Reviewing a nanobody against a PepSY domain: edits at the interface and their predicted effects

Target, a PepSY domain-containing protein: MKRLATLAIVLAAKTTGAVAQEVDEATVGKINAMLTEMQCEVDPVNIEADDGGYELDDVFCADGQYDIKLDANLAVTEKRKE
Starting binder, a nanobody (VHH): QVQLQESGGGLVQAGGSLRLSCAASGTTLSSYIVGWYRQAPGKEREFVATIGLRGVTRYADSVKGRFTISRDNAKNTVYLQMNSLKPEDTAVYYCAVRTYRDRDKYYWGQGTQVTVSS

Folding the sequences together gives this model.
Amino acid sequence: MKRLATLAIVLAAKTTGAVAQEVDEATVGKINAMLTEMQCEVDPVNIEADDGGYELDDVFCADGQYDIKLDANLAVTEKRKE
Amino acid sequence: QVQLQESGGGLVQAGGSLRLSCAASGTTLSSYIVGWYRQAPGKEREFVATIGLRGVTRYADSVKGRFTISRDNAKNTVYLQMNSLKPEDTAVYYCAVRTYRDRDKYYWGQGTQVTVSS
């Protein structure tokens, strides 16, 4: 999912259904900060909202690459090595 | 089209240092995970180090504490500082790039020879 920043003020209507919800910039910043503390990084386009929490795909860490799930408080609930 | 060129290899005495460079053209390295790999004669190519887009690094156990990978996105270049070199570090060193998603699809450079004499 690419960012809609250039169209940001208007933002195209979100499509219904399966498209993951956008995660706001402040939350992305908090997720990046926690990942930095874990010696990890992620492409922001791979951050998706998921039932009150977040799903991070293709997270690159010093010890490997993972898919990570976070709860609403940004606590890691799953870290699965790819 | 991604084109990678390694430089900085050569002959060095054990205990010495070398700095390898990987310069790219046809693309911007800031968009890739960049790694160094090496292949000694008669052996399979092996992982040495990688650096992610935001600077997260990984190292092979055999080089930790001796080698440092870094990137300079302004110069579109990635470096491998190799200190405390040993004869077993003798190999052709390759720069390679990949994206986060395609962990098995690499774009490779031509390689540069590093020879460590005892």

The site on the target is built around two neighbours in space, E41 in a loop and F60 in a strand. Around them lie the target's Q39, C40, D43 and A62 in loops, C61 and Q65 in strands, and E82 in a loop near the chain's end. It offers a greasy aromatic surface beside a good deal of negative charge. Every structure and every outcome below is computed; nothing here has been measured. Residues are numbered straight along each chain, not by an antibody scheme.

The starting nanobody meets this site with all three of its loops. In CDR1, I33 rests against the target's F60. In CDR2, L53, R54, G55 and V56 all make backbone hydrogen bonds to E41; R54 also lies against E41, V56 covers a patch running from Q39 to E41 and from F60 to A62, and R58 sits against A62. In CDR3, R98 hydrogen-bonds to Q65, while R103 lies against Q65 and E82 and forms a salt bridge with E82. Y100 is the busiest residue there: it hydrogen-bonds to E41, rests against E41, D43 and F60, and makes a backbone hydrogen bond to Q65. This design is the first incumbent, the running best against which each variant is compared.

The first variant combines I33M in CDR1 with G52R in CDR2. I33 rests against the target's F60, and G52 only brushes E41 and F60. The pair is predicted to be harmful, so the incumbent stays. The model does not place the altered complex reliably, so no new contacts can be read. A likely reason is size: arginine is far bulkier than glycine where the binder runs close to the target, though the pair does not separate the two edits.

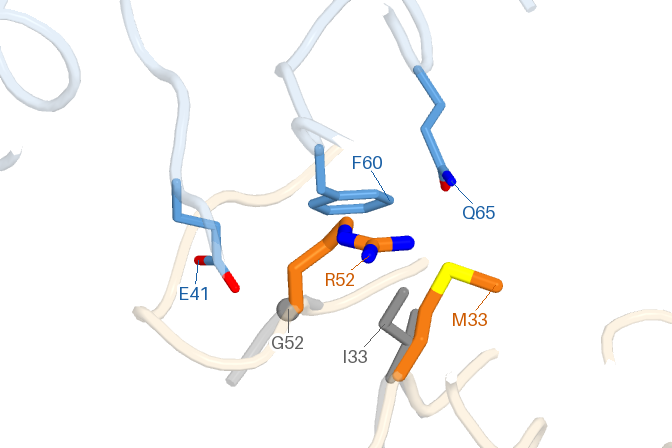
I33M and G52R near the target's E41, F60 and Q65, with the old side chains in gray, the new ones in orange and the target residues in blue, the variant laid onto the earlier design's pose. These views use one predicted model apiece and draw its polar contacts as dashes; the text counts only contacts that most of the models share.

The next variant carries G52E and L53M. G52 lightly meets E41 and F60, while L53 holds E41 through a backbone hydrogen bond. Together the edits are predicted to diminish binding, and the incumbent is kept. Again the new arrangement is too uncertain to give contacts. Glutamate adds both bulk and a negative charge beside the target's own E41, which probably hurts, but the share due to L53M is unknown.

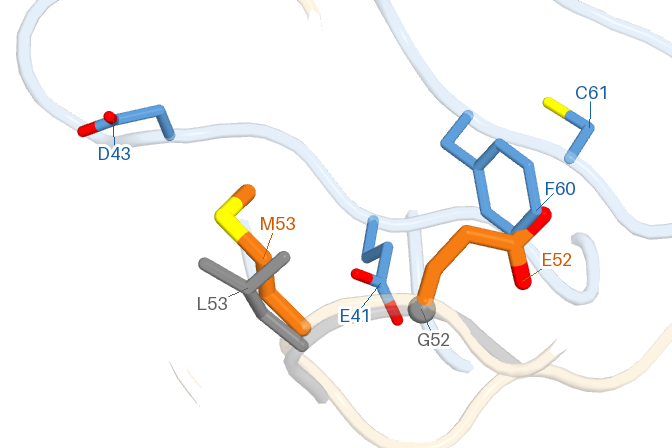
G52E and L53M near the target's E41, D43, F60 and C61, with the variant laid onto the earlier design's pose.

L53I and R54L come next, side by side in CDR2. Both old residues make backbone hydrogen bonds to the target's E41, and R54 also lies against it. The pair is predicted to be harmless, with binding about the same, and it is not carried forward. I53 and L54 keep both backbone hydrogen bonds, and L54 still rests against E41. The likely reason is that these contacts do not depend on the side chains that were replaced.

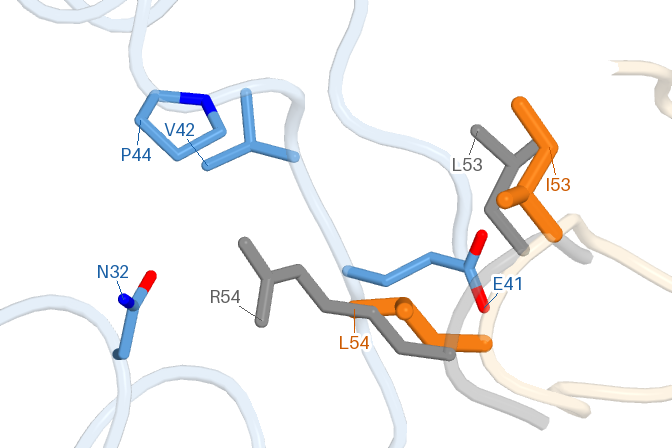
L53I and R54L near the target's N32, E41, V42 and P44.

G52M is tried alone. The glycine it replaces only skims the target's E41 and F60. A predicted loss follows, and the incumbent remains. The model gives no trustworthy position for M52, so its contacts stay unknown. With no partner edit to share the blame, the loss belongs to this position; methionine is greasy, which might have suited F60, so its added size is the more probable problem.

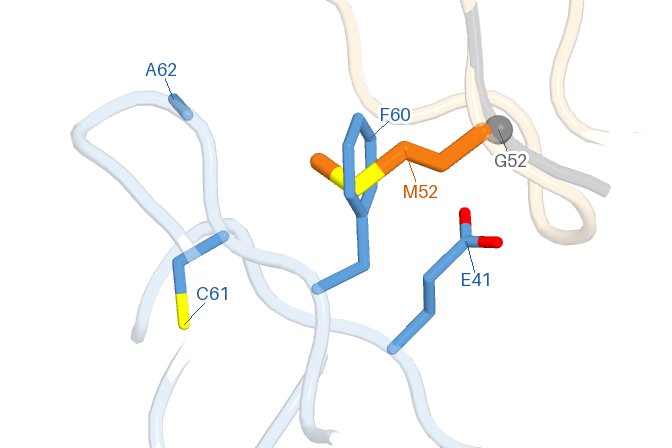
G52M near the target's E41, F60, C61 and A62, with the variant laid onto the earlier design's pose.

R58N changes the far end of CDR2, where R58 sits against the target's A62. This edit, also alone, is predicted to be harmful, and R58 stays in the incumbent. Contacts for N58 cannot be read with confidence. Asparagine is shorter than arginine and has no charge, so it probably covers less of this part of the target.

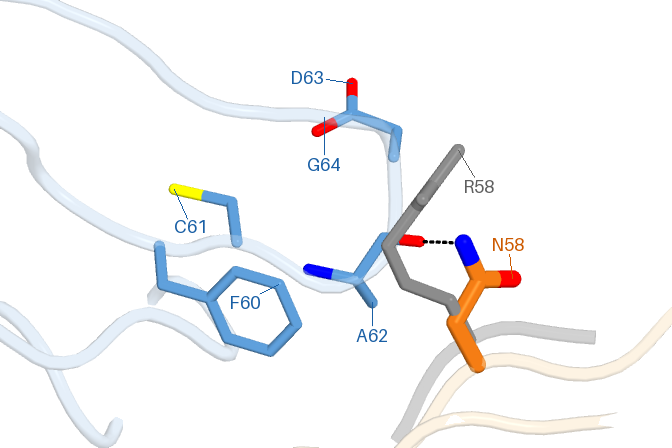
R58N near the target's F60, C61, A62, D63 and G64.

In CDR3, R101K replaces an arginine that makes only glancing contact with the target's N46 and D58. The edit is predicted to be harmless, leaving binding about level, and the incumbent is unchanged. K101 has no dependable modelled contacts, so they cannot explain the result. Lysine does keep the positive charge, which may be enough at a spot where the arginine was doing little.

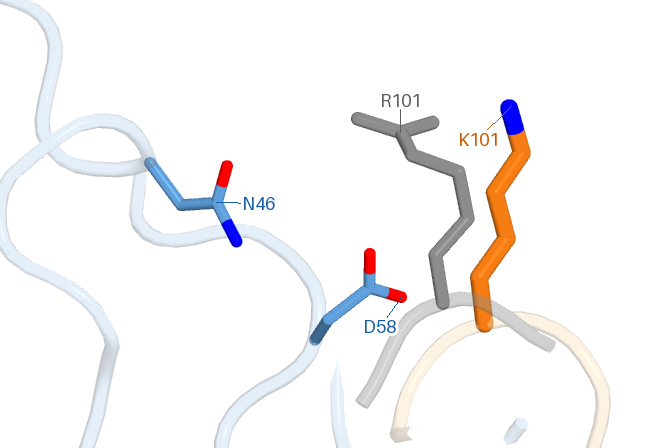
R101K near the target's N46 and D58.

R54L returns, now joined by R58N. R54 makes a backbone hydrogen bond to the target's E41 and lies against it; R58 rests on A62. The pair is predicted to diminish binding, so neither edit is kept. The new contacts are not resolved. Since R58N alone brought a predicted loss and R54L was tolerated beside L53I, the loss of the long, charged R58 is the likelier cause.

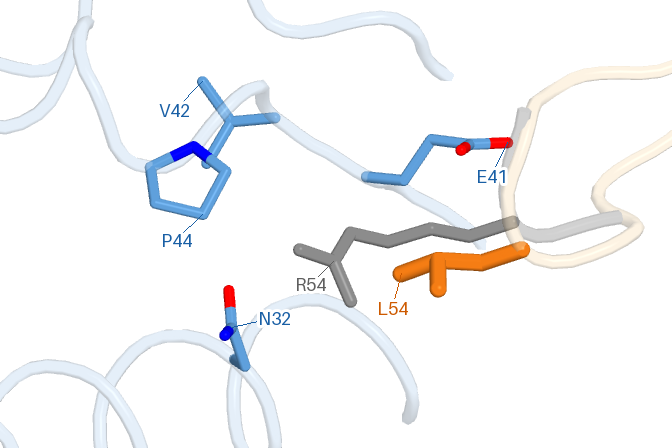
R54L near the target's N32, E41, V42 and P44.

T50I is a single edit at the start of CDR2, where T50 has only slight contact with the target's F60. It is predicted to be helpful, and the design carrying I50 becomes the incumbent. I50 now rests firmly against F60. The probable reason is simple: isoleucine offers a larger, greasier surface than threonine, and F60 is a greasy aromatic partner.

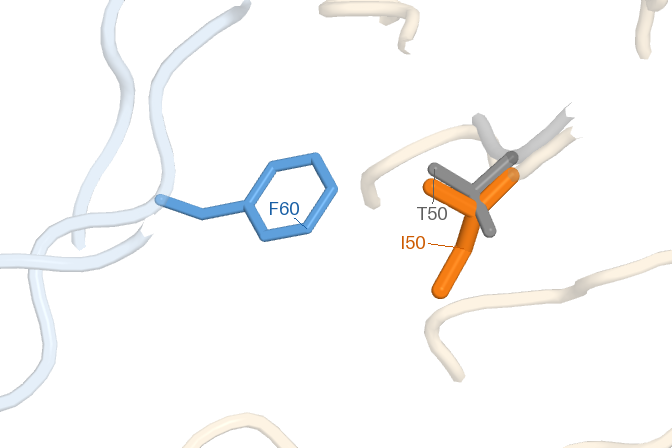
T50I near the target's F60.

The next variant pairs I50V with G52A. I50 lies against the target's F60, and G52 lightly meets E41 and F60. The outcome is a predicted loss, and the incumbent holds. V50 still sits against F60, and A52 actually gains contact with both E41 and F60, so the contact pattern does not explain the result. Valine is a little smaller than isoleucine and may fill the space less well, but the pair cannot show which edit costs more.

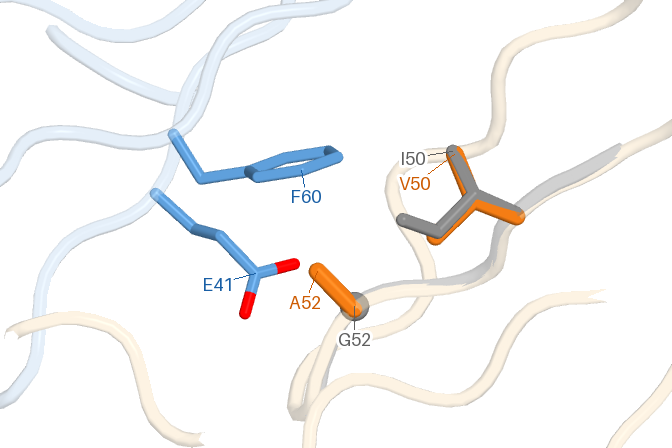
I50V and G52A near the target's E41 and F60, with the old binder laid onto the new pose.

V56Y and Y100H touch two busy positions at once. V56 covers the target's Q39, C40, E41, F60, C61 and A62 and makes a backbone hydrogen bond to E41. Y100 hydrogen-bonds to E41, rests against E41, V42, D43 and F60, and has a backbone hydrogen bond to Q65. The pair is predicted to be severely harmful, and the incumbent stays. No new interface can be read reliably. Tyrosine is much larger than valine, and histidine has a smaller ring system than tyrosine and lacks its hydroxyl; either change could matter, and the pair does not say which does.

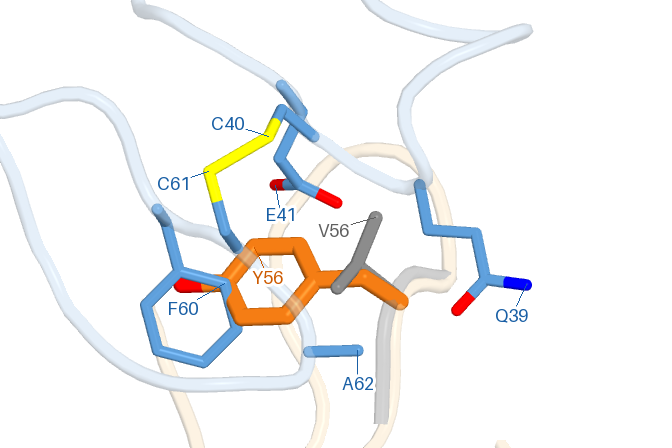
V56Y near the target's Q39, C40, E41, F60, C61 and A62, with the variant laid onto the earlier design's pose.

R98G and R103P remove two arginines from CDR3. R98 hydrogen-bonds to the target's Q65; R103 lies against Q65 and E82 and forms a salt bridge with E82. This is a large predicted loss, and both arginines remain in the incumbent. The variant's contacts are not defined. Neither glycine nor proline has a charged or hydrogen-bonding side chain, so neither can stand in for what the arginines did, but the two effects cannot be separated.

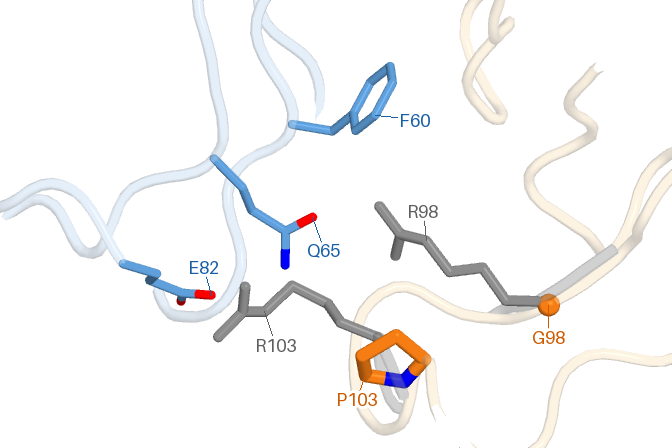
R98G and R103P near the target's F60, Q65 and E82, with the variant laid onto the earlier design's pose.

Y100H appears again, this time with G52Y. G52 only grazes the target's E41 and F60, whereas Y100 has the same broad set of contacts described above. The pair is predicted to diminish binding greatly, and the incumbent is retained. The model is again unsure of the new arrangement. A bulky residue at 52 and the loss of tyrosine at 100 both look costly, and their shares remain open.

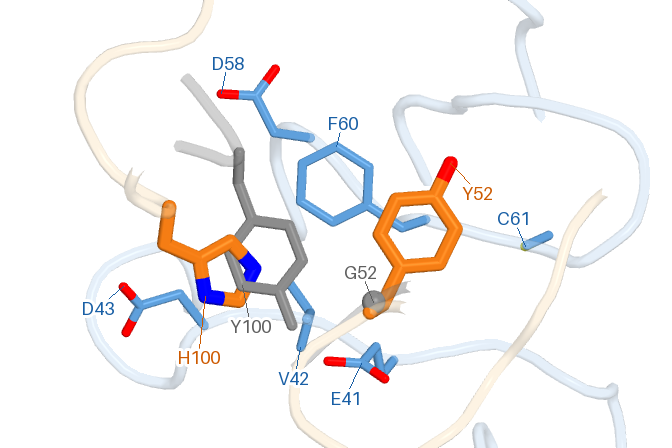
G52Y and Y100H near the target's E41, V42, D43, D58, F60 and C61.

I33L and L53S are made together. I33 rests against the target's F60, and L53 holds E41 by a backbone hydrogen bond. The pair is predicted to boost binding, and the incumbent now carries L33 and S53 as well as I50. L33 still lies against F60. S53 keeps the backbone bond and adds a side-chain hydrogen bond to E41, while the unedited R101 gains a hydrogen bond to N46 and a salt bridge with D58. A small polar serine probably suits the charged E41 better than leucine, though the gain belongs to the pair.

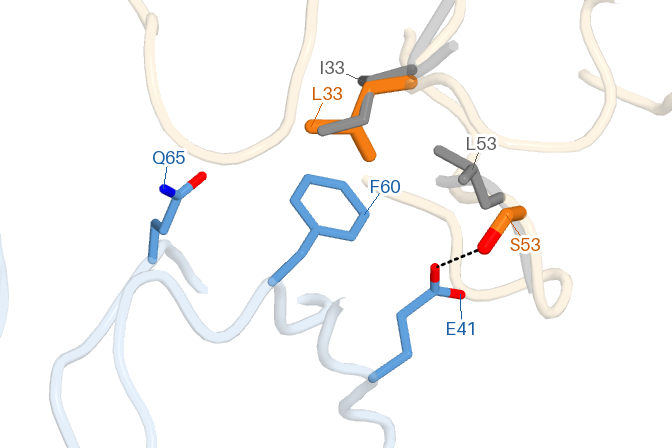
I33L and L53S near the target's E41, F60 and Q65.

L33F and R103K are next. L33 sits against the target's F60, and R103 now lies against Q65. They bring a large predicted loss, so the incumbent keeps L33 and R103. Contacts for the new residues cannot be assigned. Phenylalanine is bulkier than leucine and may not fit beside F60; lysine keeps the positive charge, so charge alone does not account for the outcome.

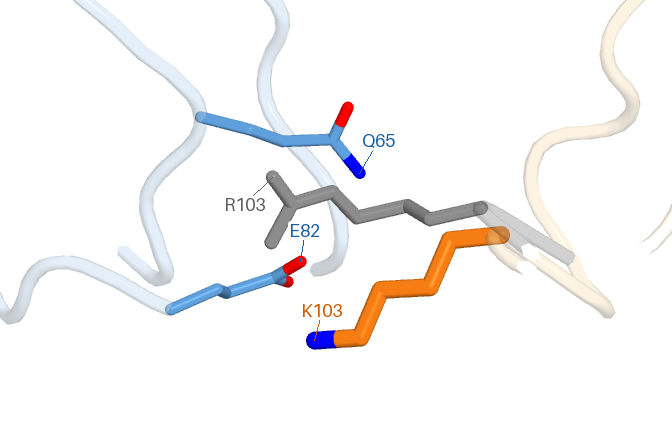
R103K near the target's Q65 and E82, with the variant laid onto the earlier design's pose.

The next variant holds V56I and K105P. V56 covers the target's Q39, C40, E41, F60, C61 and A62 and makes its backbone hydrogen bond to E41; K105 has no lasting contact with the target. Together they are predicted to be helpful, and both join the incumbent. I56 keeps every contact V56 had, and P105 still has none. Elsewhere, R58 gains side-chain hydrogen bonds to the backbones of C61 and G64, while R103 lets go of Q65. Isoleucine's slightly larger greasy surface may help, but K105P could also contribute.

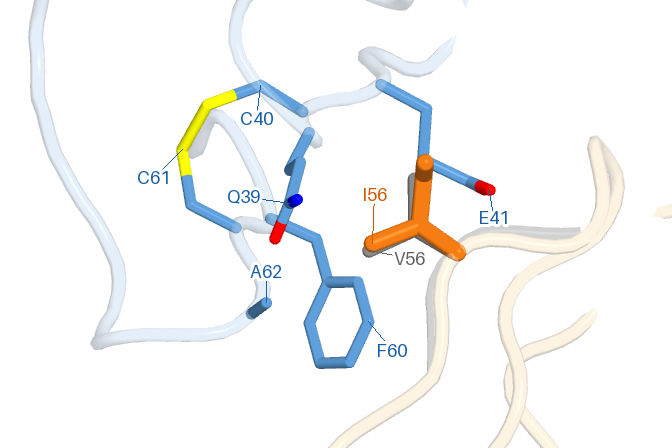
V56I near the target's Q39, C40, E41, F60, C61 and A62, with the old binder laid onto the new pose.

G52F is combined with R98N. G52 has its usual light contact with the target's E41 and F60, and R98 hydrogen-bonds to Q65. The pair is predicted to be severely harmful, and the incumbent is unchanged. The new contacts are not reliably modelled. Asparagine is polar but shorter than arginine, so it may not reach Q65; the large ring at 52 may also be hard to fit.

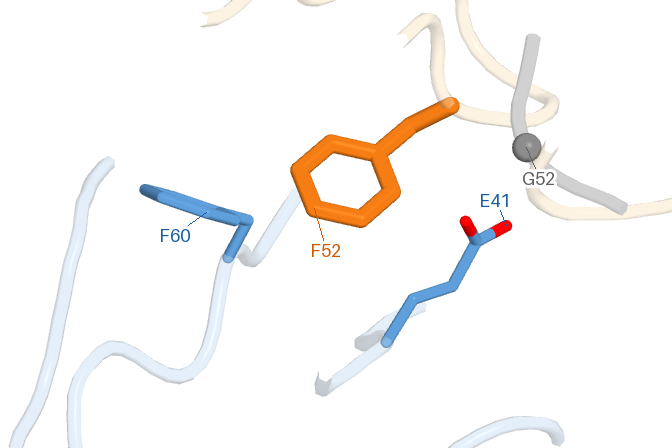
G52F near the target's E41 and F60.

G52N and R103Q follow. G52 meets the target's E41 and F60 only lightly, and R103 in this incumbent does much the same with Q65 and E82. A large predicted loss results, and neither edit is adopted. The variant's interface is left unresolved. Because R103 has so little contact to lose, the extra side chain at 52 may weigh more, but that is only an inference.

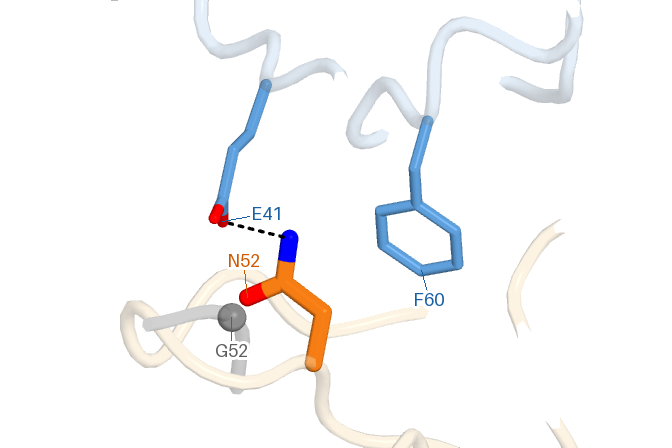
G52N near the target's E41 and F60.

G52K and Y100E are tried together. G52 just brushes the target's E41 and F60; Y100 hydrogen-bonds to E41, lies against E41, D43 and F60, and makes a backbone hydrogen bond to Q65. The pair is predicted to be severely harmful, and the incumbent stands. No dependable contacts emerge for K52 or E100. Glutamate gives up the aromatic ring and puts negative charge near the acidic E41 and D43, which would probably repel it.

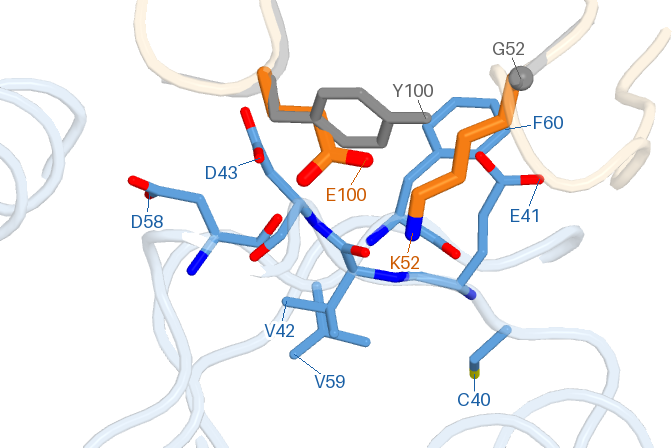
G52K and Y100E near the target's C40, E41, V42, D43, D58, V59 and F60, with the variant laid onto the earlier design's pose.

G52S and Y100D change the same two positions. G52 has slight contact with the target's E41 and F60, and Y100 has the hydrogen bonds and packing just described. Binding is predicted to be greatly diminished, and the incumbent keeps both residues. The new contacts cannot be read. Aspartate, like glutamate, swaps an aromatic ring for negative charge beside acidic residues, while serine at 52 is a small change whose own effect is not isolated.

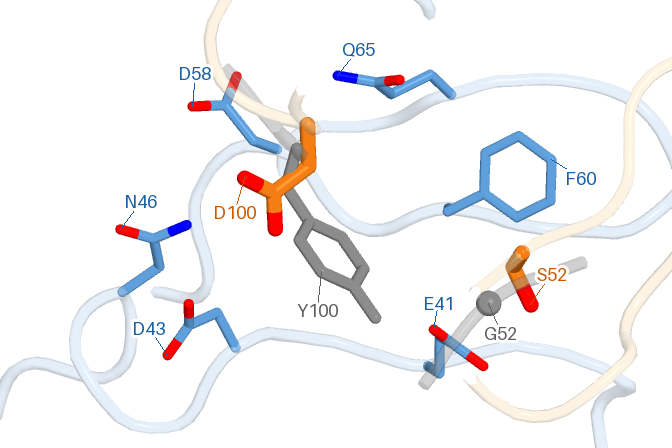
G52S and Y100D near the target's E41, D43, N46, D58, F60 and Q65.

The overall best design is therefore the incumbent carrying I33L, T50I, L53S, V56I and K105P, a large predicted gain over the starting nanobody.

Final binder: QVQLQESGGGLVQAGGSLRLSCAASGTTLSSYLVGWYRQAPGKEREFVAIIGSRGITRYADSVKGRFTISRDNAKNTVYLQMNSLKPEDTAVYYCAVRTYRDRDPYYWGQGTQVTVSS

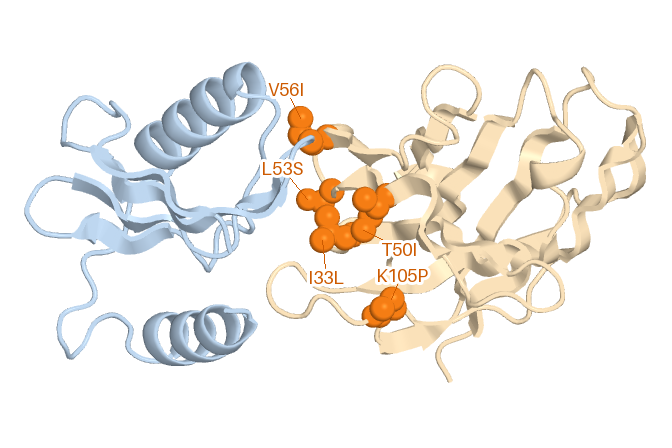
The whole final complex, with the target in pale blue, the binder in pale orange and the side chains that differ from the start as orange spheres.

What the predictions favor is a greasy CDR1 and CDR2 surface against the target's F60, framed by polar contacts. Position 50 has the clearest lesson: isoleucine beats threonine on its own. At 33 leucine is part of a gain, while methionine and phenylalanine appear only in losing pairs. At 56 isoleucine keeps the broad contact from Q39 to A62 and is part of a gain; tyrosine appears only in a losing pair.

For E41, the predictions favor a CDR2 backbone that keeps its hydrogen bonds, with a small polar residue such as serine at 53. Position 54 seems more tolerant, since leucine was harmless beside L53I. Position 58 favors a long, charged arginine, which in the final model bonds to the backbones of C61 and G64; asparagine there was harmful by itself.

In CDR3, the predictions favor keeping Y100, an aromatic residue with a hydroxyl that meets E41, D43 and F60. Histidine, glutamate and aspartate all came with large losses, though always beside another edit. R98 is best kept for its hydrogen bond to Q65, with the same caution. R103 is less certain: every replacement sat in a losing pair, yet it has no steady contact in the final model. Position 101 accepts lysine.

The main thing to avoid is a side chain at 52. Methionine was harmful alone, and every other replacement, from alanine to tyrosine, sat in a losing pair, so glycine is the safest choice. Added negative charge near E41 and D43 also looks unwise.